Q: The binder, a 79-residue minibinder, covers a mostly helical surface, edged by strand and loop, on a putative nucleotidyltransferase from Gloeocapsa sp. PCC 73106. These are the starting sequences.
Target: MLSLLDVSAQEITLFCKQWKIRELSLFGSILRDDFTPKSDIDFLVSFQPDAQWSLLDLIKMEYQLQEILKRKIDLVVKETIENSDNWIRKQSILKNTKIIYGEGSSNSIGYC
Starting binder: SSEEEELRKLFSELAAAIEELQRELEEVVAEARRNGSAEAREKVRRKKEMFRRLAEMARRKFRKFLRRFLRNGFLRRAR

Co-folded model of the target and the binder:
Amino acid sequence: MLSLLDVSAQEITLFCKQWKIRELSLFGSILRDDFTPKSDIDFLVSFQPDAQWSLLDLIKMEYQLQEILKRKIDLVVKETIENSDNWIRKQSILKNTKIIYGEGSSNSIGYC
Amino acid sequence: SSEEEELRKLFSELAAAIEELQRELEEVVAEARRNGSAEAREKVRRKKEMFRRLAEMARRKFRKFLRRFLRNGFLRRAR
Repeated sequence: MLSLLDVSAQEITLFCKQWKIRELSLFGSILRDDFTPKSDIDFLVSFQPDAQWSLLDLIKMEYQLQEILKRKIDLVVKETIENSDNWIRKQSILKNTKIIYGEGSSNSIGYC
Repeated sequence: SSEEEELRKLFSELAAAIEELQRELEEVVAEARRNGSAEAREKVRRKKEMFRRLAEMARRKFRKFLRRFLRNGFLRRAR
């Protein structure tokens, strides 16, 4: 599954630039052993400060990523998780991510 | 309250998304009437799919919002 992201890296990079994405990360089952062919690919996204995206824009982003990856996509805005009242879910998600695009990493991870 | 403001904001965002998507669908449908190509019909199908996805996203967000209200006892404290 992660090799699919490597094959699509240029398309994902263009997608991120188009939508003013600051950081795009994987989370959820794709990083665990319980990922299945039926699983959505869960992305955690943050945007440049000047981005003003509506709910419809988020749906367009999901649709576009689905066309690139040929998998069902669930795109979650990082601030929504950071503001969550569910401390267990918040820690589980934010501690278990893999950055695939962006400059928010404190180590040298290969970006798209 | 801040909870009421969040709900009002969500309704406003949903209404705006519906209006924009309706306008986009009307434009694509009008083009399909002028140009009966398979490409034009496919664009109509894609826009209708976006309506379905918007509805699904909206239902998920409303359910999350209601569960938060129920957990915080908002409905239980209303006598």
What does that surface offer a binder?

A: Its helices present greasy Leu55, Leu56, Leu58 and Ile59 beside Lys60, Glu62 and Tyr63, with Ile81, Arg89 and Ile93 further along. Strand residues Asp74, Leu75 and Val76 and loop residues Asp40, Ser84 and Asn86 complete it. So it mixes hydrophobic patches with charges of both signs. All structures and binding effects here are predictions, scored on interfaces that a model generated; nothing is measured.

Q: The first design carries L21I and E24K, both in binder helix 1. The starting binder has no reliable modelled pose, so the old contacts are unknown. True or false: this variant is predicted to outperform the baseline.

A: False; it is predicted to underperform, and the starting binder remains the baseline. The variant has no reliable pose either, so the contacts cannot explain the result.

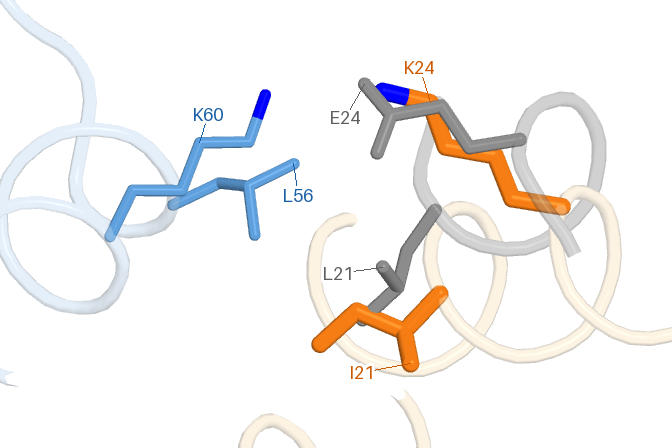
Close-up of L21I and E24K with target residues Leu56 and Lys60; old side chains are gray, new ones orange and target residues blue. Each close-up shows one of several predicted models, with close polar atoms joined by dashes; only those that persist from model to model count as bonds in the text.

Q: Next come M50E, R68W and N72D, all in helix 2, again with no trustworthy old contacts. Is the complex predicted to be more or less stable?

A: More stable, and all three substitutions enter the baseline. The pose is now confident: Trp68 lies against the target's Arg89, while Glu50 and Asp72 make no steady contact. A broad aromatic ring plausibly suits the long arginine side chain, but the gain belongs to the set.

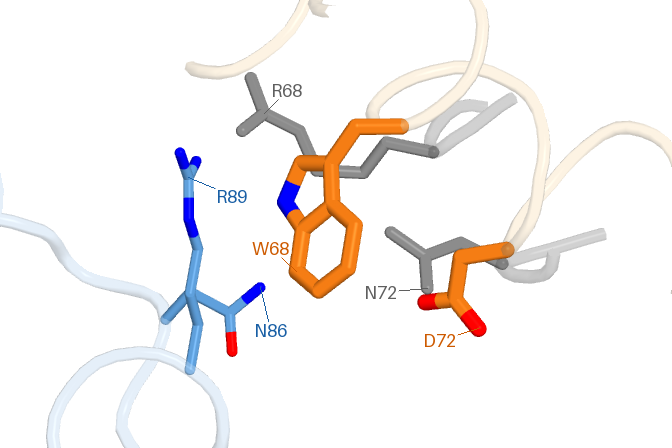
Close-up of R68W and N72D near target residues Asn86 and Arg89, with the old binder laid onto the new pose.

Q: The next design combines R53M and K64Y in helix 2. Arg53 packs against the target's Tyr63 and forms a salt bridge with Glu67; Lys64 forms one with Asp40. What is the expected binding outcome?

A: Likely strongly impaired relative to the baseline, which stays unchanged. No reliable pose remains. Both replacements are uncharged, so losing the two salt bridges is a plausible cause.

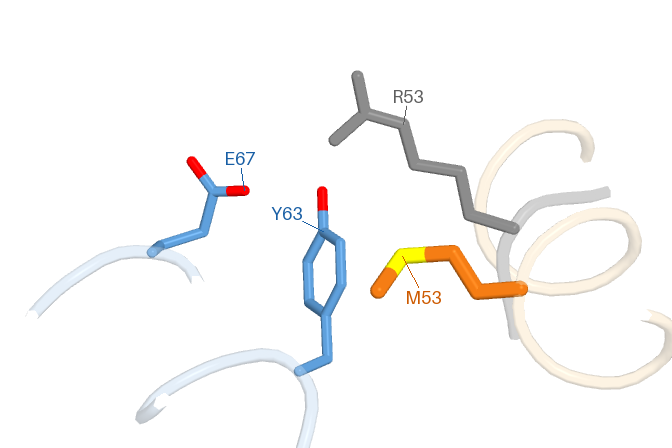
Close-up of R53M near target residues Tyr63 and Glu67, with the variant laid onto the earlier pose.

Q: Now A17L and E24Y in helix 1 join W68Y in helix 2. Ala17 packs on Leu56, Glu24 forms a salt bridge with the target's Lys60, and Trp68 rests on Arg89. Is this variant predicted to lose affinity?

A: Yes, a large loss is predicted, and the baseline stands. The new contacts cannot be read with confidence. Tyr24 can no longer offer Lys60 a negative charge, which may contribute, but three changes came together.

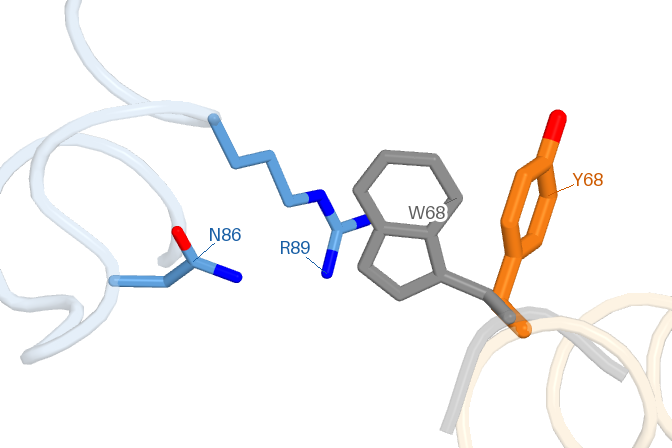
Close-up of W68Y near target residues Asn86 and Arg89, with the variant laid onto the earlier pose.

Q: Consider E24P in helix 1 with K64E in helix 2. The old residues form salt bridges with Lys60 and Asp40 of the target, respectively. Would this variant be preferred for engaging the target?

A: No; the baseline is predicted to bind far better, and it is kept. The variant's pose is unreliable. Neither salt bridge could survive: proline is uncharged, and Glu64 has the same sign as Asp40.

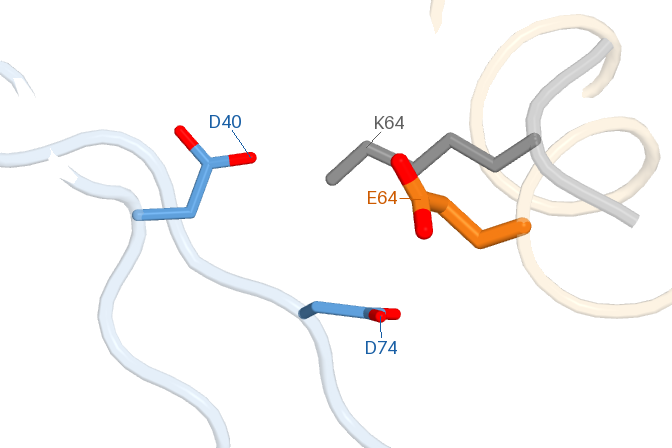
Close-up of K64E with target residues Asp40 and Asp74.

Q: Four substitutions follow: S2P and V28A in helix 1, L54M and W68E in helix 2. Ser2 only grazes Asp85, and Val28 has no steady contact. Leu54 packs on Ile59, Lys60 and Tyr63, and Trp68 on Arg89. How is this variant expected to bind?

A: More weakly than the baseline, which is retained. No dependable contacts emerge. Glu68 could in principle attract Arg89, so losing tryptophan's large aromatic surface may matter, though four changes leave the cause open.

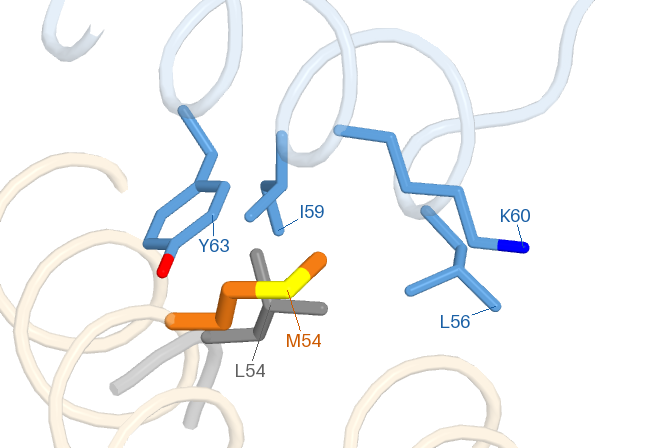
Close-up of L54M with target residues Leu56, Ile59, Lys60 and Tyr63.

Q: The next design pairs L54Q with R71E in helix 2. Leu54 packs on Ile59, Lys60 and Tyr63; Arg71 has no steady contact. True or false: it is predicted to outperform the baseline.

A: True, by a large margin, and both substitutions are carried forward. Gln54 still packs on Ile59 and Tyr63, and Glu71 forms a salt bridge with Arg89. Elsewhere, Ala17 reaches Leu55, Glu50 reaches Tyr63 and Met57 reaches Ile59, while Lys64 loses Asp40. The new opposite-charge pair at Arg89 is a likely help, but the pair of changes shares the credit.

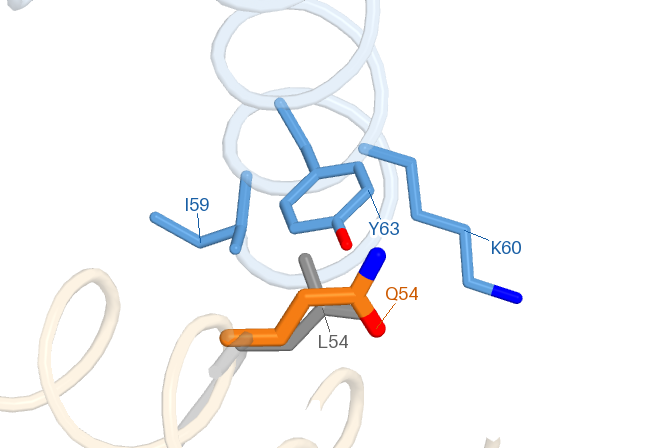
Close-up of L54Q with target residues Ile59, Lys60 and Tyr63.

Q: What of E50A with R76H, both in helix 2? Glu50 packs on Tyr63, and Arg76 forms a salt bridge with Asp85. Is the complex predicted to be more or less stable?

A: Much less stable; the baseline holds. Ala50 only grazes Tyr63, and His76 has no steady contact. The shorter side chain and the lost salt bridge together offer a plausible reason.

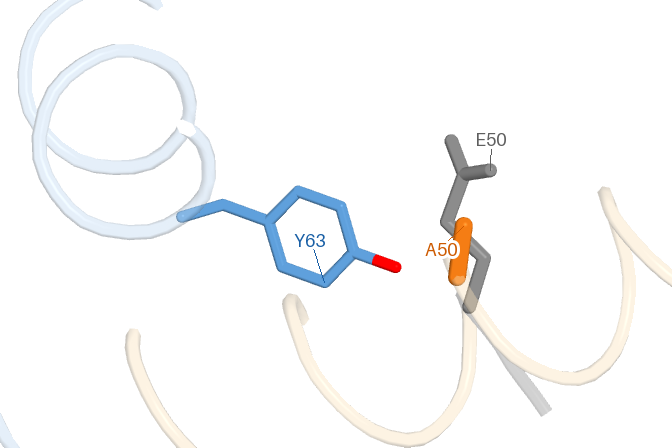
Close-up of E50A with target residue Tyr63.

Q: V28A in helix 1 now comes with R63F in helix 2. Neither old residue steadily touches the target. What outcome is expected?

A: Likely strongly impaired, so neither substitution is kept. The new residues make no steady contact either. Binder Arg60 gains a salt bridge with Asp40, but Ala17 loses Leu55 and Glu50 loses Tyr63. Those indirect losses may contribute; the contacts don't fully explain so large a drop.

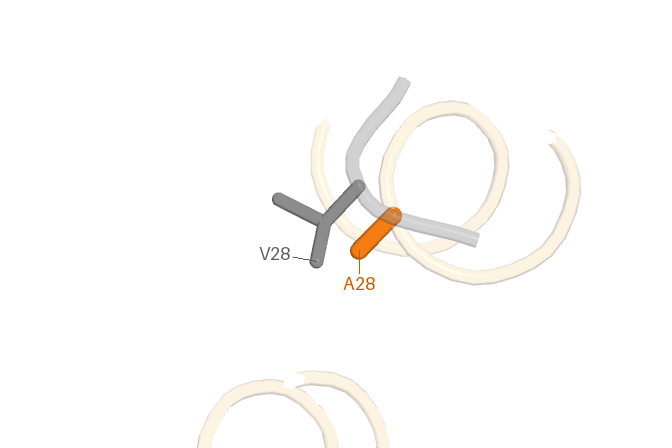
Close-up of V28A, with no target residue close enough to be drawn.

Q: Next are E24I in helix 1 and K61P in helix 2. Glu24 pairs with the target's Lys60. Lys61 packs on Leu55, Ile59 and Glu62, forms salt bridges with Glu62 and Asp74, and hydrogen-bonds to the backbone of Leu75. Is affinity predicted to fall?

A: Yes, severely, and the baseline is unchanged. The pose becomes unreliable. Both replacements are uncharged, so neither can keep its salt bridges, a likely part of the loss.

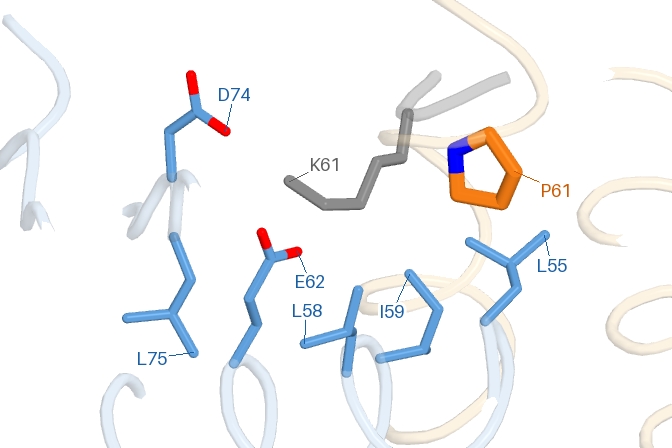
Close-up of K61P near target residues Leu55, Leu58, Ile59, Glu62, Asp74 and Leu75, with the variant laid onto the earlier pose.

Q: E20G in helix 1 is combined with F65W in helix 2. Glu20 packs on Leu56, while Phe65 just grazes Leu55. Would this variant be preferred?

A: Yes, it is predicted to bind better, and both substitutions join the baseline. Gly20 only brushes Leu56, but Trp65 packs on Leu55 and Leu58. Glu13 gains a hydrogen bond to the backbone of Leu55 and Gln54 one to Lys60, while Arg53 loses its Glu67 salt bridge. Tryptophan's larger hydrophobic surface plausibly suits the leucines, though the two changes are not separated.

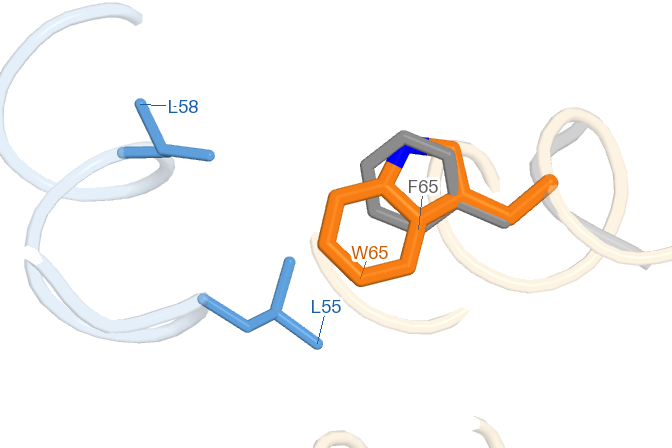
Close-up of F65W with target residues Leu55 and Leu58.

Q: Now Q22R in helix 1 and W65L in helix 2. Gln22 has no steady contact; Trp65 packs on Leu55 and Leu58. How does this variant compare?

A: It is predicted to bind about as well as the baseline, which stays in place. Neither Arg22 nor Leu65 makes steady contact, and Glu13 loses its hydrogen bond to Leu55. The contacts don't explain why these losses carry no predicted penalty.

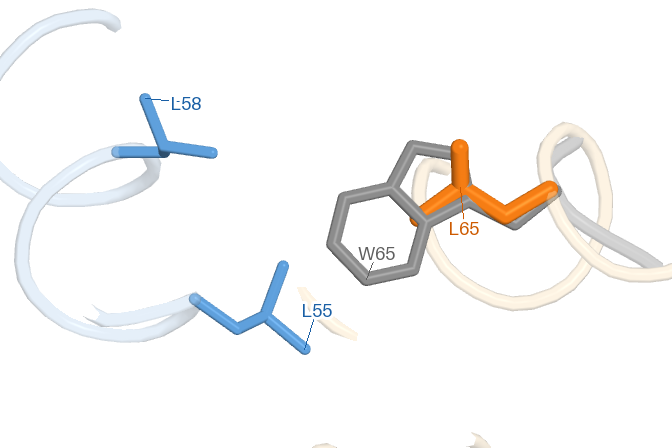
Close-up of W65L with target residues Leu55 and Leu58.

Q: Four more arrive together: E13A and A16N in helix 1, R53V and R60K in helix 2. Glu13 packs on Leu55 and hydrogen-bonds to its backbone; Ala16 has no steady contact. Arg53 packs on Tyr63, and binder Arg60 grazes Asp40, Lys72 and Ile73. True or false: the variant is predicted to outperform the baseline.

A: True, and all four are carried forward. Ala13 still packs on Leu55 and Val53 on Tyr63, Asn16 remains without steady contact, and binder Lys60 forms a salt bridge with Asp40. That opposite-charge pair may help, but no single change can claim the gain.

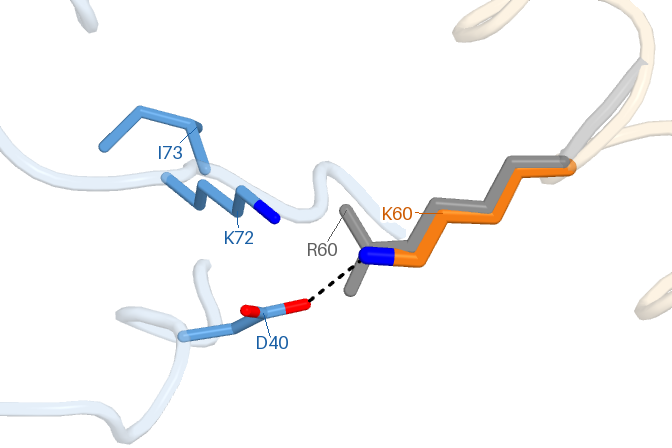
Close-up of R60K with target residues Asp40, Lys72 and Ile73.

Q: K64L and W68D are next, both in helix 2. Lys64 forms a salt bridge with Asp74, and Trp68 packs on Val76, Ile81 and Arg89. More or less stable?

A: Less stable, by prediction, so the baseline remains. Leu64 barely meets Asp74. Asp68 forms a salt bridge with Arg89, but Glu71 and Asp72 lose theirs, and binder Arg67 sits near Arg89 with the same charge. Asp72 trades its hydrogen bond with Asn86 for one with Ser84, and Arg76 pairs with Asp85. The new charge pair apparently doesn't repay what is lost.

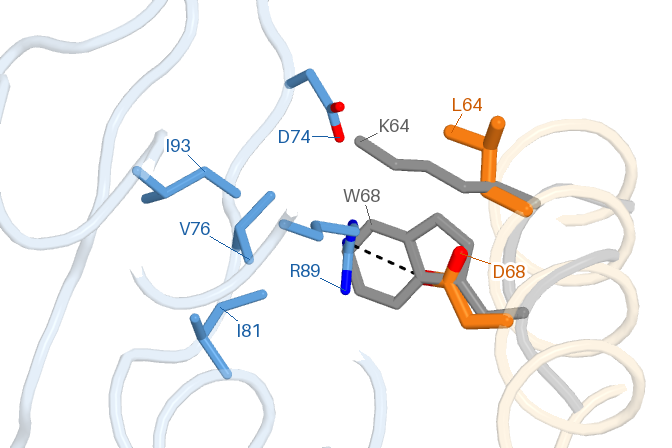
Close-up of K64L and W68D with target residues Asp74, Val76, Ile81, Arg89 and Ile93.

Q: L21E in helix 1 joins D72T in helix 2. Leu21 packs on Leu56; Asp72 hydrogen-bonds to Asn86 and forms a salt bridge with Arg89. What outcome is expected?

A: Likely strongly impaired, leaving the baseline as it was. No reliable pose forms. A charged Glu21 is a poor match for greasy Leu56, and may be one cause.

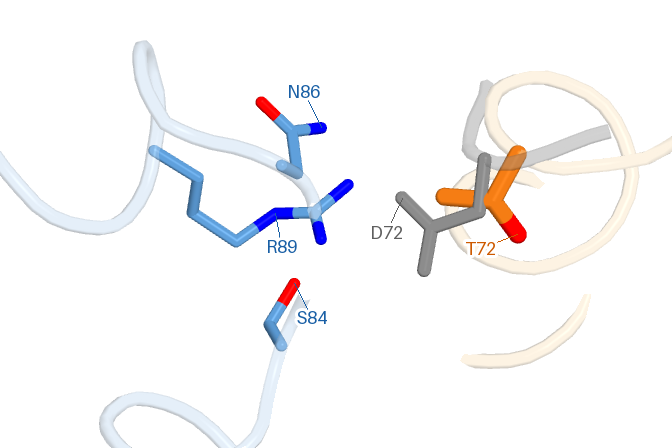
Close-up of D72T near target residues Ser84, Asn86 and Arg89, with the variant laid onto the earlier pose.

Q: E50Q and K61E, both in helix 2, are tested together. Glu50 packs on Tyr63. Lys61 packs on Leu55 and Ile59, forms salt bridges with Glu62 and Asp74, and hydrogen-bonds to the backbone of Leu75. Does this variant lose predicted affinity?

A: Yes, a great deal, and the baseline is kept. The pose is unreliable. Glu61 would bring negative charge toward Glu62 and Asp74, a likely source of repulsion; the part played by Gln50 is unclear.

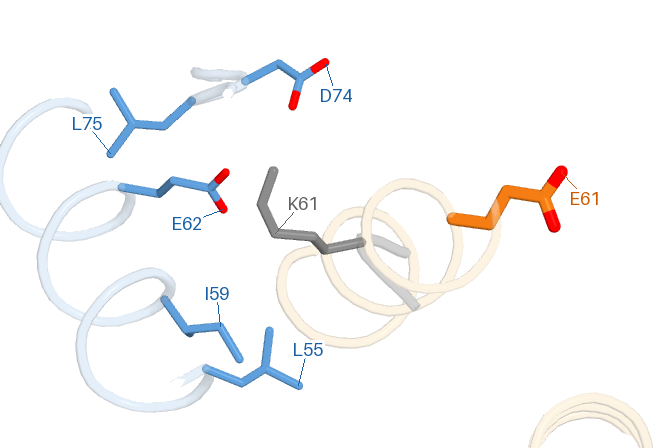
Close-up of K61E with target residues Leu55, Ile59, Glu62, Asp74 and Leu75.

Q: That was the last design. Which is the overall best?

A: The baseline set by E13A, A16N, R53V and R60K, which also carries the earlier accepted substitutions. It is predicted to bind far better than the starting binder, with a confident modelled interface.
Final binder: SSEEEELRKLFSALANAIEGLQRELEEVVAEARRNGSAEAREKVRRKKEEFRVQAEMARKKFRKWLRWFLEDGFLRRAR

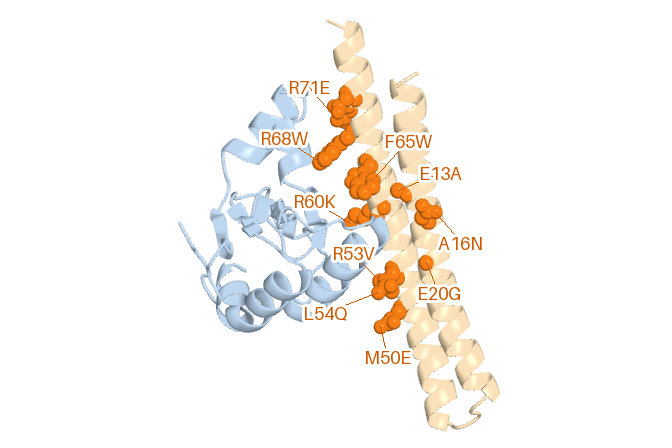
The whole final complex, with the target pale blue, the binder pale orange and side chains that differ from the start shown as orange spheres.

Q: What does this target want from a binder?

A: The predictions favor small or greasy helix 1 residues, Ala13, Ala17 and Leu21, against Leu55 and Leu56, with acidic Glu24 facing Lys60. All four replacements tried at 24 accompany losses. In helix 2, they favor Lys61 between Glu62 and Asp74, with binder Lys60 and Lys64 near Asp40 and Asp74. They also favor Trp68 over Val76, Ile81 and Arg89, with acidic Glu71 and Asp72 beside that arginine. Around Tyr63 and Ile59, Glu50, Val53, Gln54 and Met57 fit well. Trp65 covers the leucines, yet leucine there ties, so that contact looks dispensable.

The predictions advise against proline or reversed charge at 24 and 61, acid at 21 or 64, and smaller or acidic side chains at 68. Since every design combined substitutions, these are leanings rather than isolated effects.